The target is an SCP2 domain-containing protein from a Paracoccaceae bacterium; the sequence shown may be one domain of it.

Target sequence: MSSEPLHLKDWIGALYAALDQFEPHNARAIRGIAGKLRARIALDKEAVSVGFRGPVLDIRKLKRSAPLAAPSGMTSRACVTSILFGYLGVSEAVAQGQLELRGSATEVINIAAIIEILVDASTRIPPMQKLADQYLALGPTGDLRAEYLARRAAKTALLAHERAFLESAGLLE

Its site combines a largely nonpolar helical surface with the exposed edge of a β-strand. The starting design, a 65-residue minibinder, lays its first helix on that surface and pairs its first strand with the edge.

Starting binder: MKEKKKFRKSFAKAFFENILDYFLNSPKGISIKIYLDLPNGESVEVKVTTPKQVKAIYKYMKKQI

Co-folded model of the target and the binder:
Amino acid sequence: MSSEPLHLKDWIGALYAALDQFEPHNARAIRGIAGKLRARIALDKEAVSVGFRGPVLDIRKLKRSAPLAAPSGMTSRACVTSILFGYLGVSEAVAQGQLELRGSATEVINIAAIIEILVDASTRIPPMQKLADQYLALGPTGDLRAEYLARRAAKTALLAHERAFLESAGLLE
Amino acid sequence: MKEKKKFRKSFAKAFFENILDYFLNSPKGISIKIYLDLPNGESVEVKVTTPKQVKAIYKYMKKQI
Repeated sequence: MSSEPLHLKDWIGALYAALDQFEPHNARAIRGIAGKLRARIALDKEAVSVGFRGPVLDIRKLKRSAPLAAPSGMTSRACVTSILFGYLGVSEAVAQGQLELRGSATEVINIAAIIEILVDASTRIPPMQKLADQYLALGPTGDLRAEYLARRAAKTALLAHERAFLESAGLLE
Repeated sequence: MKEKKKFRKSFAKAFFENILDYFLNSPKGISIKIYLDLPNGESVEVKVTTPKQVKAIYKYMKKQI
């Protein structure tokens, strides 16, 4: 690990750059969903403003001393790395209060969809996996794998309606 | 525009159905943190702790997206 911590601004920029390089169709999908949206993102003590100027992702540092104005997403390093490692679903993070979303109904759904595209692509793009590892290394997050295994053990079988729902949404492996 | 709306509705359906399925299988319950801006300019905290409330917020958001 470098002697300088990887700040939120650079980390998001690197994630998007890797996505754009390896799966430009998904980078275009994110730009299309975002449109004119400028969202504020907070992770622990850091915050940024993120939006697009044409095809270019524009990220600016924000002061973390106040609640973020909508549209925004707030979460933790533990939550985001658990999501990127596949230990926690985006909808599950919201359900548990680990991912807070603010905005209009359309903005909230679009932010969630953008996160989901990033998470899905990260399973196929090694530089994004490396970025997740680097971000995890910045501090203690507890035992993310143990928490995942405990959740999975508690859910040992899918109910029929769960299975049908997951199949219709394309989420079942 | 029509394709974007179709995508948002499909995604929202899956998103909230996953939340409902989590309710059904979670021993610890739920604490959703969503703050919605209403068309009249007010912002409300959506406090959702029951499956009925999940269905209600989905129904509302489906109409808005």

All structures and effects on binding here are computed, and none has been measured. Each step makes substitutions in the reference, the best design so far, and is compared with it.

## Step 1: F15Y

Phe15, in the binder's first helix, rests against the target's Val90, Ser91, Val94 and Ala112. Replacing it with tyrosine gives a large predicted loss. The variant cannot be placed reliably on the target. The added hydroxyl probably finds too little room, or no partner, in this mostly nonpolar patch.

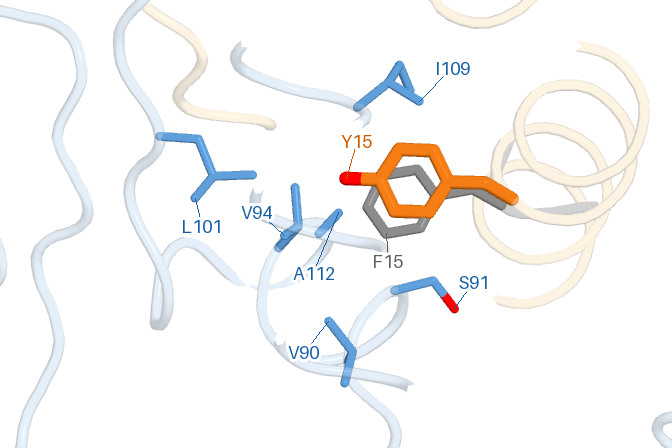
F15Y overlaid on the reference near target Val90, Ser91, Val94 and Ala112, with the old side chain gray, the new one orange and target residues blue. These views use one predicted model apiece and draw its polar contacts as dashes; the discussion ignores those that don't recur across predictions.

## Step 2: A14M/D21M/L36M/I65D

Binder Ala14 and Asp21 make no lasting target contact. Leu36 grazes the target's Gly103 to Ala105 and Val108, and the terminal Ile65 lies on its Ala105, Thr106 and Ile109. The variant is expected to be a much weaker binder, and its position is uncertain. A charge in place of Ile65 may be costly, but the four effects cannot be separated.

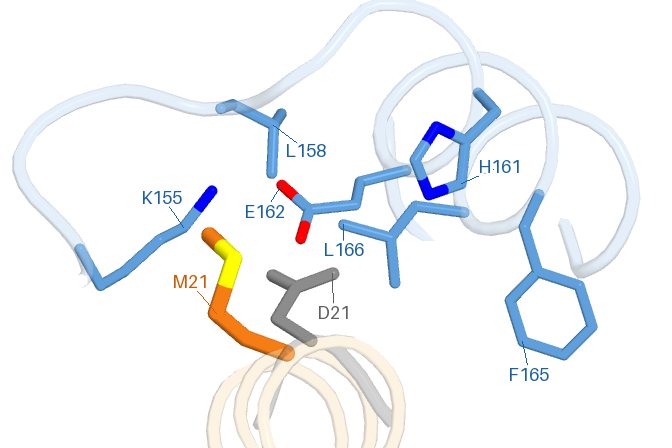
D21M with target Leu158, Glu162, Phe165 and Leu166.

## Step 3: Y35D

Tyr35, in the binder's first strand, lies across the target's Glu100 and Arg102 and forms backbone hydrogen bonds with its Leu101 and Gly103. Aspartate here is predicted to be harmful, and no dependable complex emerges. It offers less surface than the ring and favors strands poorly, either of which could loosen the pairing.

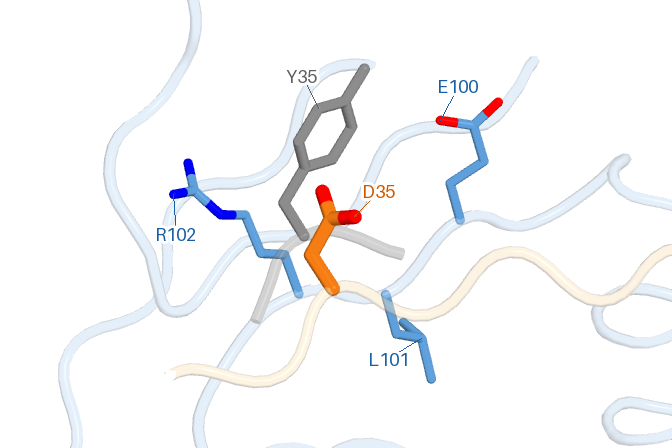
Y35D with target Glu100, Leu101 and Arg102.

## Step 4: L36Y

The binder's next strand residue, Leu36, only brushes the target's Gly103, Ser104, Ala105 and Val108. With tyrosine the design scores far below the reference and has no settled placement. Such light contacts explain little, though a bulky ring might crowd the interface or the binder's own core.

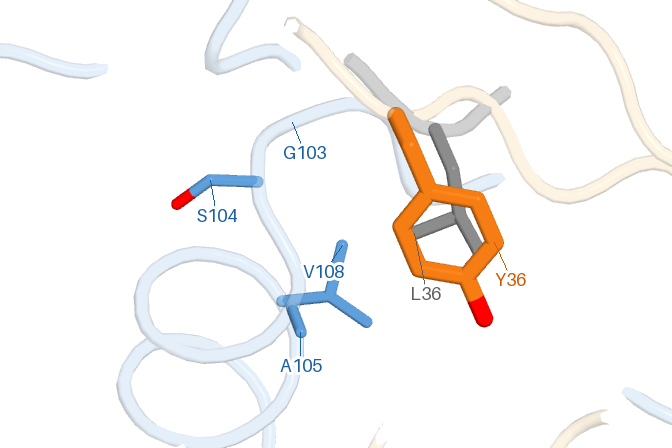
L36Y with target Gly103, Ser104, Ala105 and Val108.

## Step 5: F16L/Y35M

Phe16, in the binder's first helix, skims the target's Ile109, while Tyr35 covers its Glu100 and Arg102. The modelled interaction gets weaker. Leu16 makes no regular contact, and Met35 keeps the backbone bonds and target Arg102 but leaves Glu100. Nearby contacts shift: binder Asp37 gains a salt bridge to that arginine, while binder Ser31 loses its backbone bond to target Ala95. Losing either ring could be responsible.

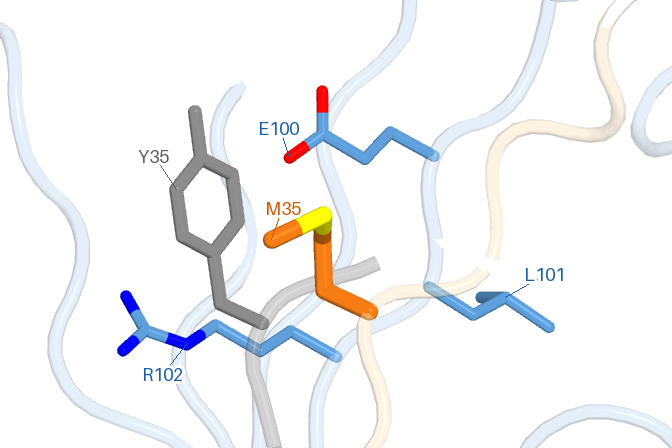
Y35M with target Glu100, Leu101 and Arg102.

## Step 6: I19M

Ile19, one helical turn beyond Phe15 in the binder, sits against the target's Ser91 and Ala95. Methionine brings a predicted loss and leaves the binding arrangement unresolved. It is also nonpolar, so shape probably matters: a compact, branched side chain may fit these small residues better than a long, flexible one.

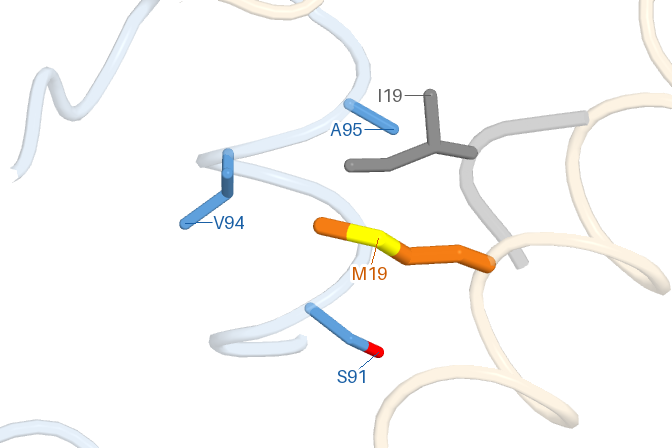
I19M with target Ser91, Val94 and Ala95.

## Step 7: F11L/Q64K

Phe11, in the binder's first helix, spans the target's Ile109, Ala112, Ala113 and Glu116. Gln64, in the second helix, touches target Ala105. Together the substitutions are predicted to be very harmful, and the variant finds no convincing fit. Leucine may underfill the ring's space, although the lysine could also contribute.

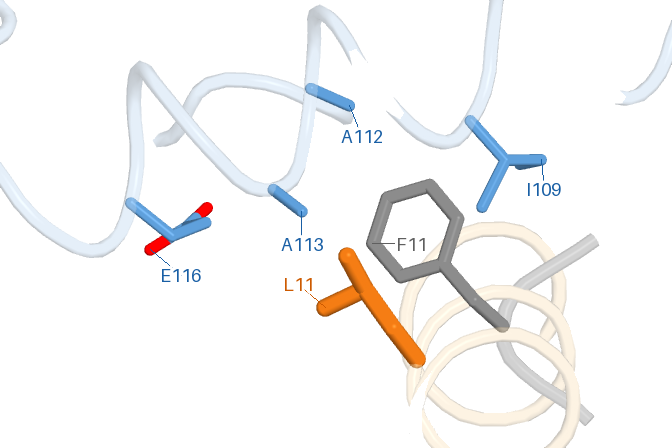
F11L with target Ile109, Ala112, Ala113 and Glu116.

## Step 8: F11E/E17W

Binder Phe11 covers the same target patch, whereas Glu17, further along the helix, has no persistent partner. A much weaker binder is expected, with no trustworthy geometry. A carboxylate among nonpolar groups and near the target's Glu116 is a plausible cause, but the tryptophan is not tested alone.

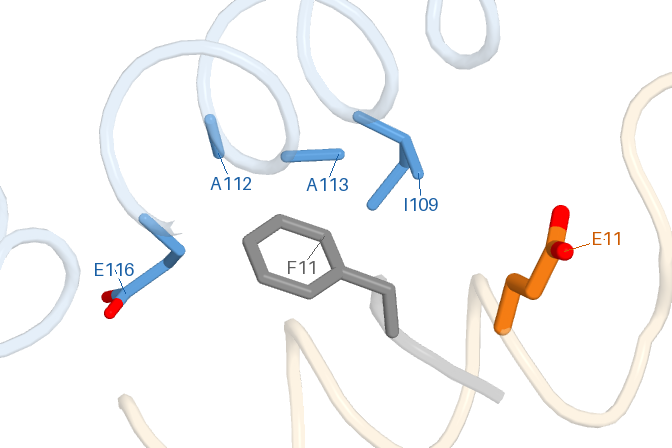
F11E with target Ile109, Ala112, Ala113 and Glu116.

## Step 9: S43E/M61I

Ser43, in the binder's second strand, has no regular target contact. Met61, in its second helix, meets the target's Ala105, Val108 and Ile109. The result is a predicted gain, and the variant becomes the reference. Glu43 forms a salt bridge with target Arg102, while Ile61 keeps target Ala105 and Ile109 but gives up Val108. The charge pair is an attractive explanation, though either substitution may help.

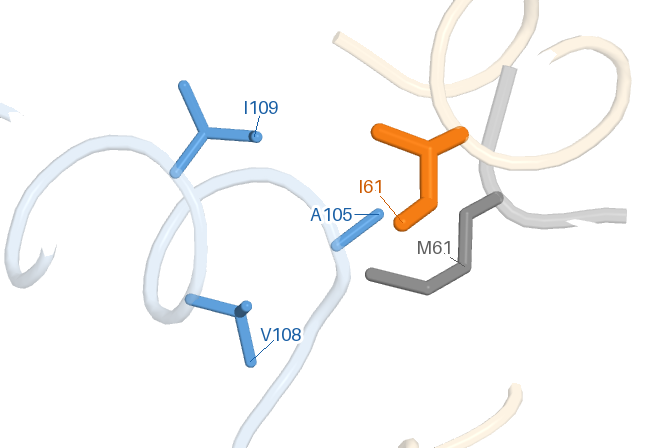
M61I with target Ala105, Val108 and Ile109.

## Step 10: I19L/Y22S/K33W/I61V

Binder Ile19 touches target Ser91 and Ala95, and Tyr22 lies on target Glu92, Ala95 and Gln96, hydrogen-bonding to the last. The binder's loop residue Lys33 bonds through its backbone to target Leu101, and Ile61 meets target Ala105 and Ile109. This combination scores far below the reference, and its docking is uncertain. Serine would remove much of the tyrosine's contact surface, but no single cause is established.

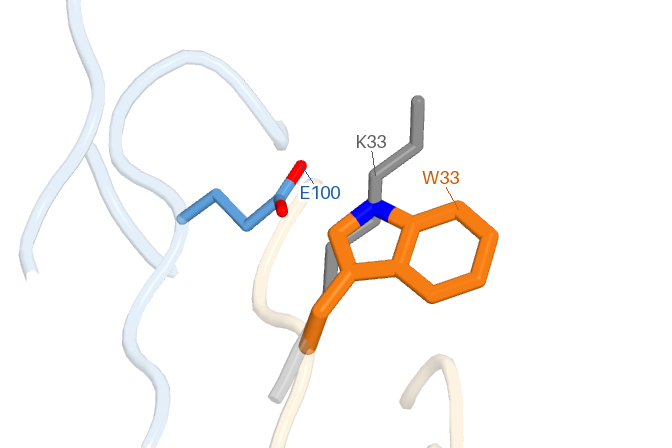
K33W overlaid on the reference beside target Glu100.

## Step 11: S31V

Ser31, in the loop before the binder's first strand, makes backbone hydrogen bonds with the target's Ala95 and Gly97. Valine weakens the modelled interaction. Both bonds survive, and binder Ile32 leaves target Val94 while small contacts appear elsewhere. These changes do not clearly explain the result; a branched side chain may suit the loop less well.

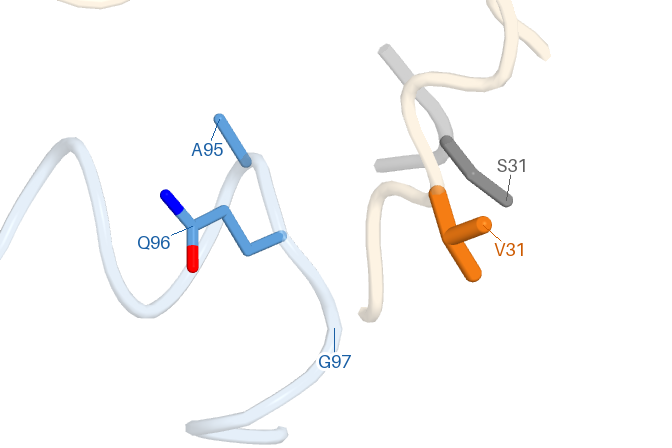
S31V with target Ala95, Gln96 and Gly97, the reference overlaid on the variant.

## Step 12: E17S/I19Y/P27V/Y35W

In the current reference, binder Glu17 touches target Leu171, Ile19 meets target Ser91 and Ala95, and the loop residue Pro27 grazes target Ala154. Tyr35 lines the target's strand at Glu100 and Arg102. The predicted loss is large, and no reliable complex forms in the model. Bulkier residues at 19 and 35 may crowd the site, but the cost cannot be divided among the four.

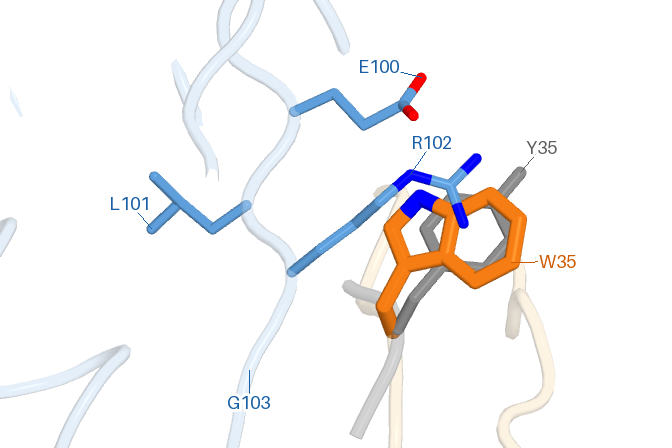
Y35W overlaid on the reference near target Glu100, Leu101, Arg102 and Gly103.

## Step 13: D37I

Asp37, in the binder's first strand, touches the target's Gly103 and shares a backbone hydrogen bond with it, with its own charge close to target Glu107. Isoleucine is predicted to be helpful and is carried forward. It keeps the Gly103 contacts and adds target Ala70, while binder Glu43 now also lies against target Arg102. The benefit probably comes from exchanging a repulsive charge for a nonpolar residue that favors strands.

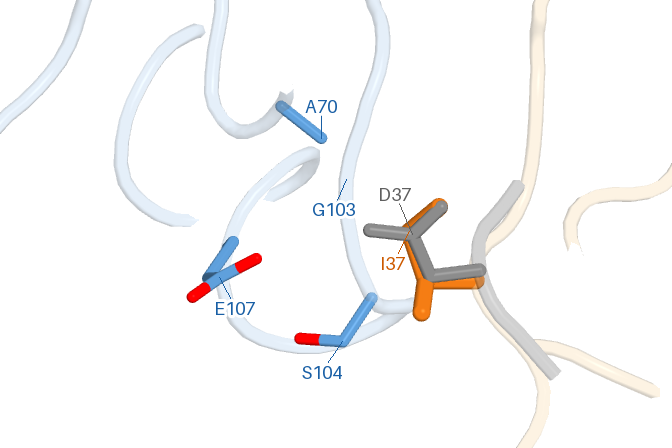
D37I with target Ala70, Gly103 and Glu107.

## Step 14: E17R

Glu17, in the binder's first helix, has no stable target contact in this reference. The arginine variant is expected to be a stronger binder and becomes the new reference. Arg17 lies on the target's Leu166 and Leu171 and hydrogen-bonds to the Leu171 backbone. Binder Lys13, Leu20 and Leu24 also pick up target Leu171, Phe165 and Glu162, respectively. Arginine's reach and positive charge may help settle the target's acidic C-terminal segment against the helix.

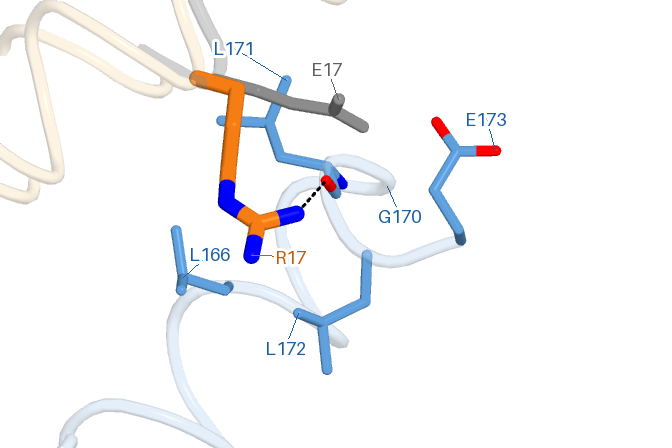
E17R with target Leu166, Leu171 and Glu173.

## Step 15: D21I/N25T/I30L/K33R

In the binder's first helix, Asp21 brushes target Leu158 and Leu166, and Asn25 touches target Lys155. In the following loop, Ile30 meets target Ala95, and Lys33 lies on target Gly97 and Glu100, with a backbone bond to Leu101. The modelled interaction gets stronger, and all four substitutions are kept.

Ile21 settles on target Leu166, while Thr25 hydrogen-bonds through its backbone to target Thr156 and touches Leu158. Leu30 keeps the old contact, and Arg33 adds a salt bridge to target Glu100. Binder Arg17 now reaches target Glu173. Better nonpolar and charge matching may both contribute, but no substitution is isolated.

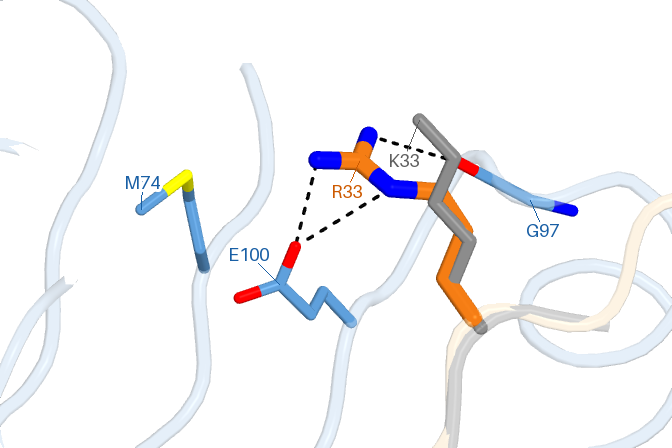
K33R with target Met74, Gly97 and Glu100.

## Step 16: F11H/E43R/P51S/I61V

Binder Phe11 covers target Ile109, Ala112, Ala113 and Glu116, and Glu43 pairs with target Arg102. In the binder's second helix, Pro51 touches target Phe165, and Ile61 meets target Ala105 and Ile109. The set is predicted to be very harmful. His11 gains a hydrogen bond to the backbone of target Ala113 but loses Ile109, as does binder Arg8. Arg43 puts a like charge beside target Arg102, while Ser51 and Val61 keep their partners. Repulsion and poorer nonpolar cover are likely causes, in unknown proportion.

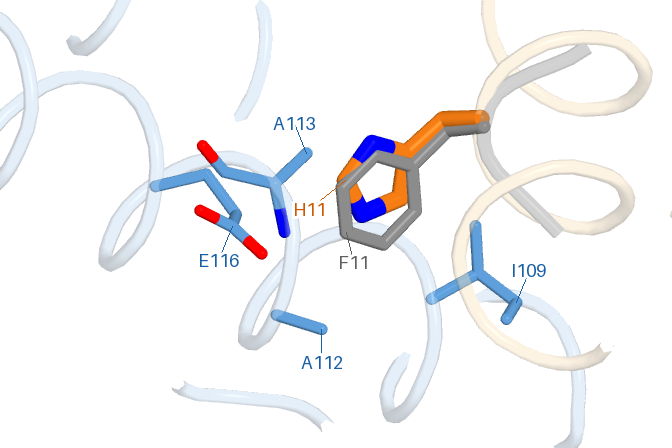
F11H with target Ile109, Ala112, Ala113 and Glu116.

## Step 17: I19K

Binder Ile19 still rests on the target's Ser91 and Ala95. With lysine, the design scores far below the reference and cannot be positioned with confidence. Lysine probably shares methionine's poor fit and adds the cost of burying a charge.

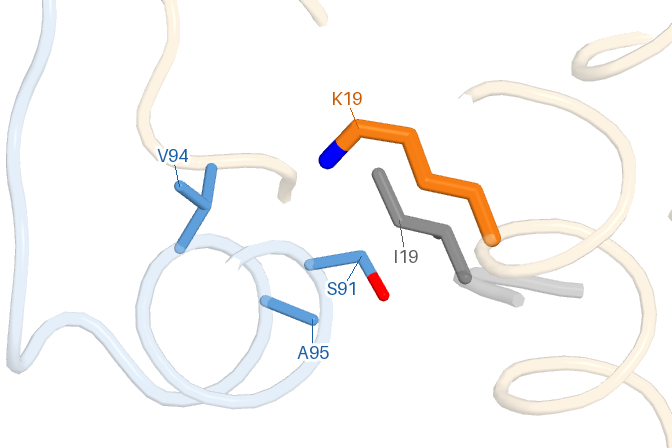
I19K with target Ser91, Val94 and Ala95.

## The resulting design

The best design, from step 15, carries E17R/D21I/N25T/I30L/K33R/D37I/S43E/M61I. It is expected to be a much stronger binder than the starting design, and its interface is modelled with confidence.

Final binder: MKEKKKFRKSFAKAFFRNILIYFLTSPKGLSIRIYLILPNGEEVEVKVTTPKQVKAIYKYIKKQI

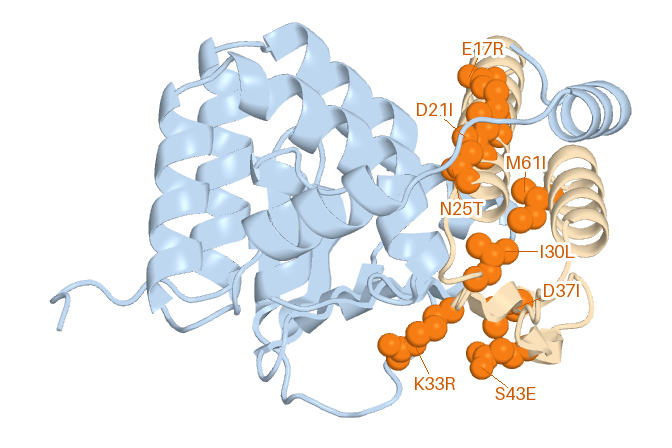
The whole final complex, with the target pale blue, the binder pale orange and side chains that differ from the start as orange spheres.

The predictions favor a nonpolar face on the binder's first helix, with phenylalanine at 11 and 15 and compact isoleucine at 19. They disfavor a hydroxyl on the ring at 15 and long or charged side chains at 19. Every replacement at 11 also fares badly, though always alongside other substitutions.

Along the target's strand, the modelled interface relies on backbone pairing, with serine favored at binder position 31, tyrosine at 35, leucine over tyrosine at 36, and isoleucine over aspartate at 37. The best design also offers glutamate at 43 to target Arg102 and arginine at 33 to target Glu100, although neither is tested alone.

At the target's C-terminal segment, the predictions favor arginine at binder position 17, accompanied in the best design by nonpolar residues at 20, 21 and 24. Throughout the site, they argue against like charges side by side and polar groups on the nonpolar patches.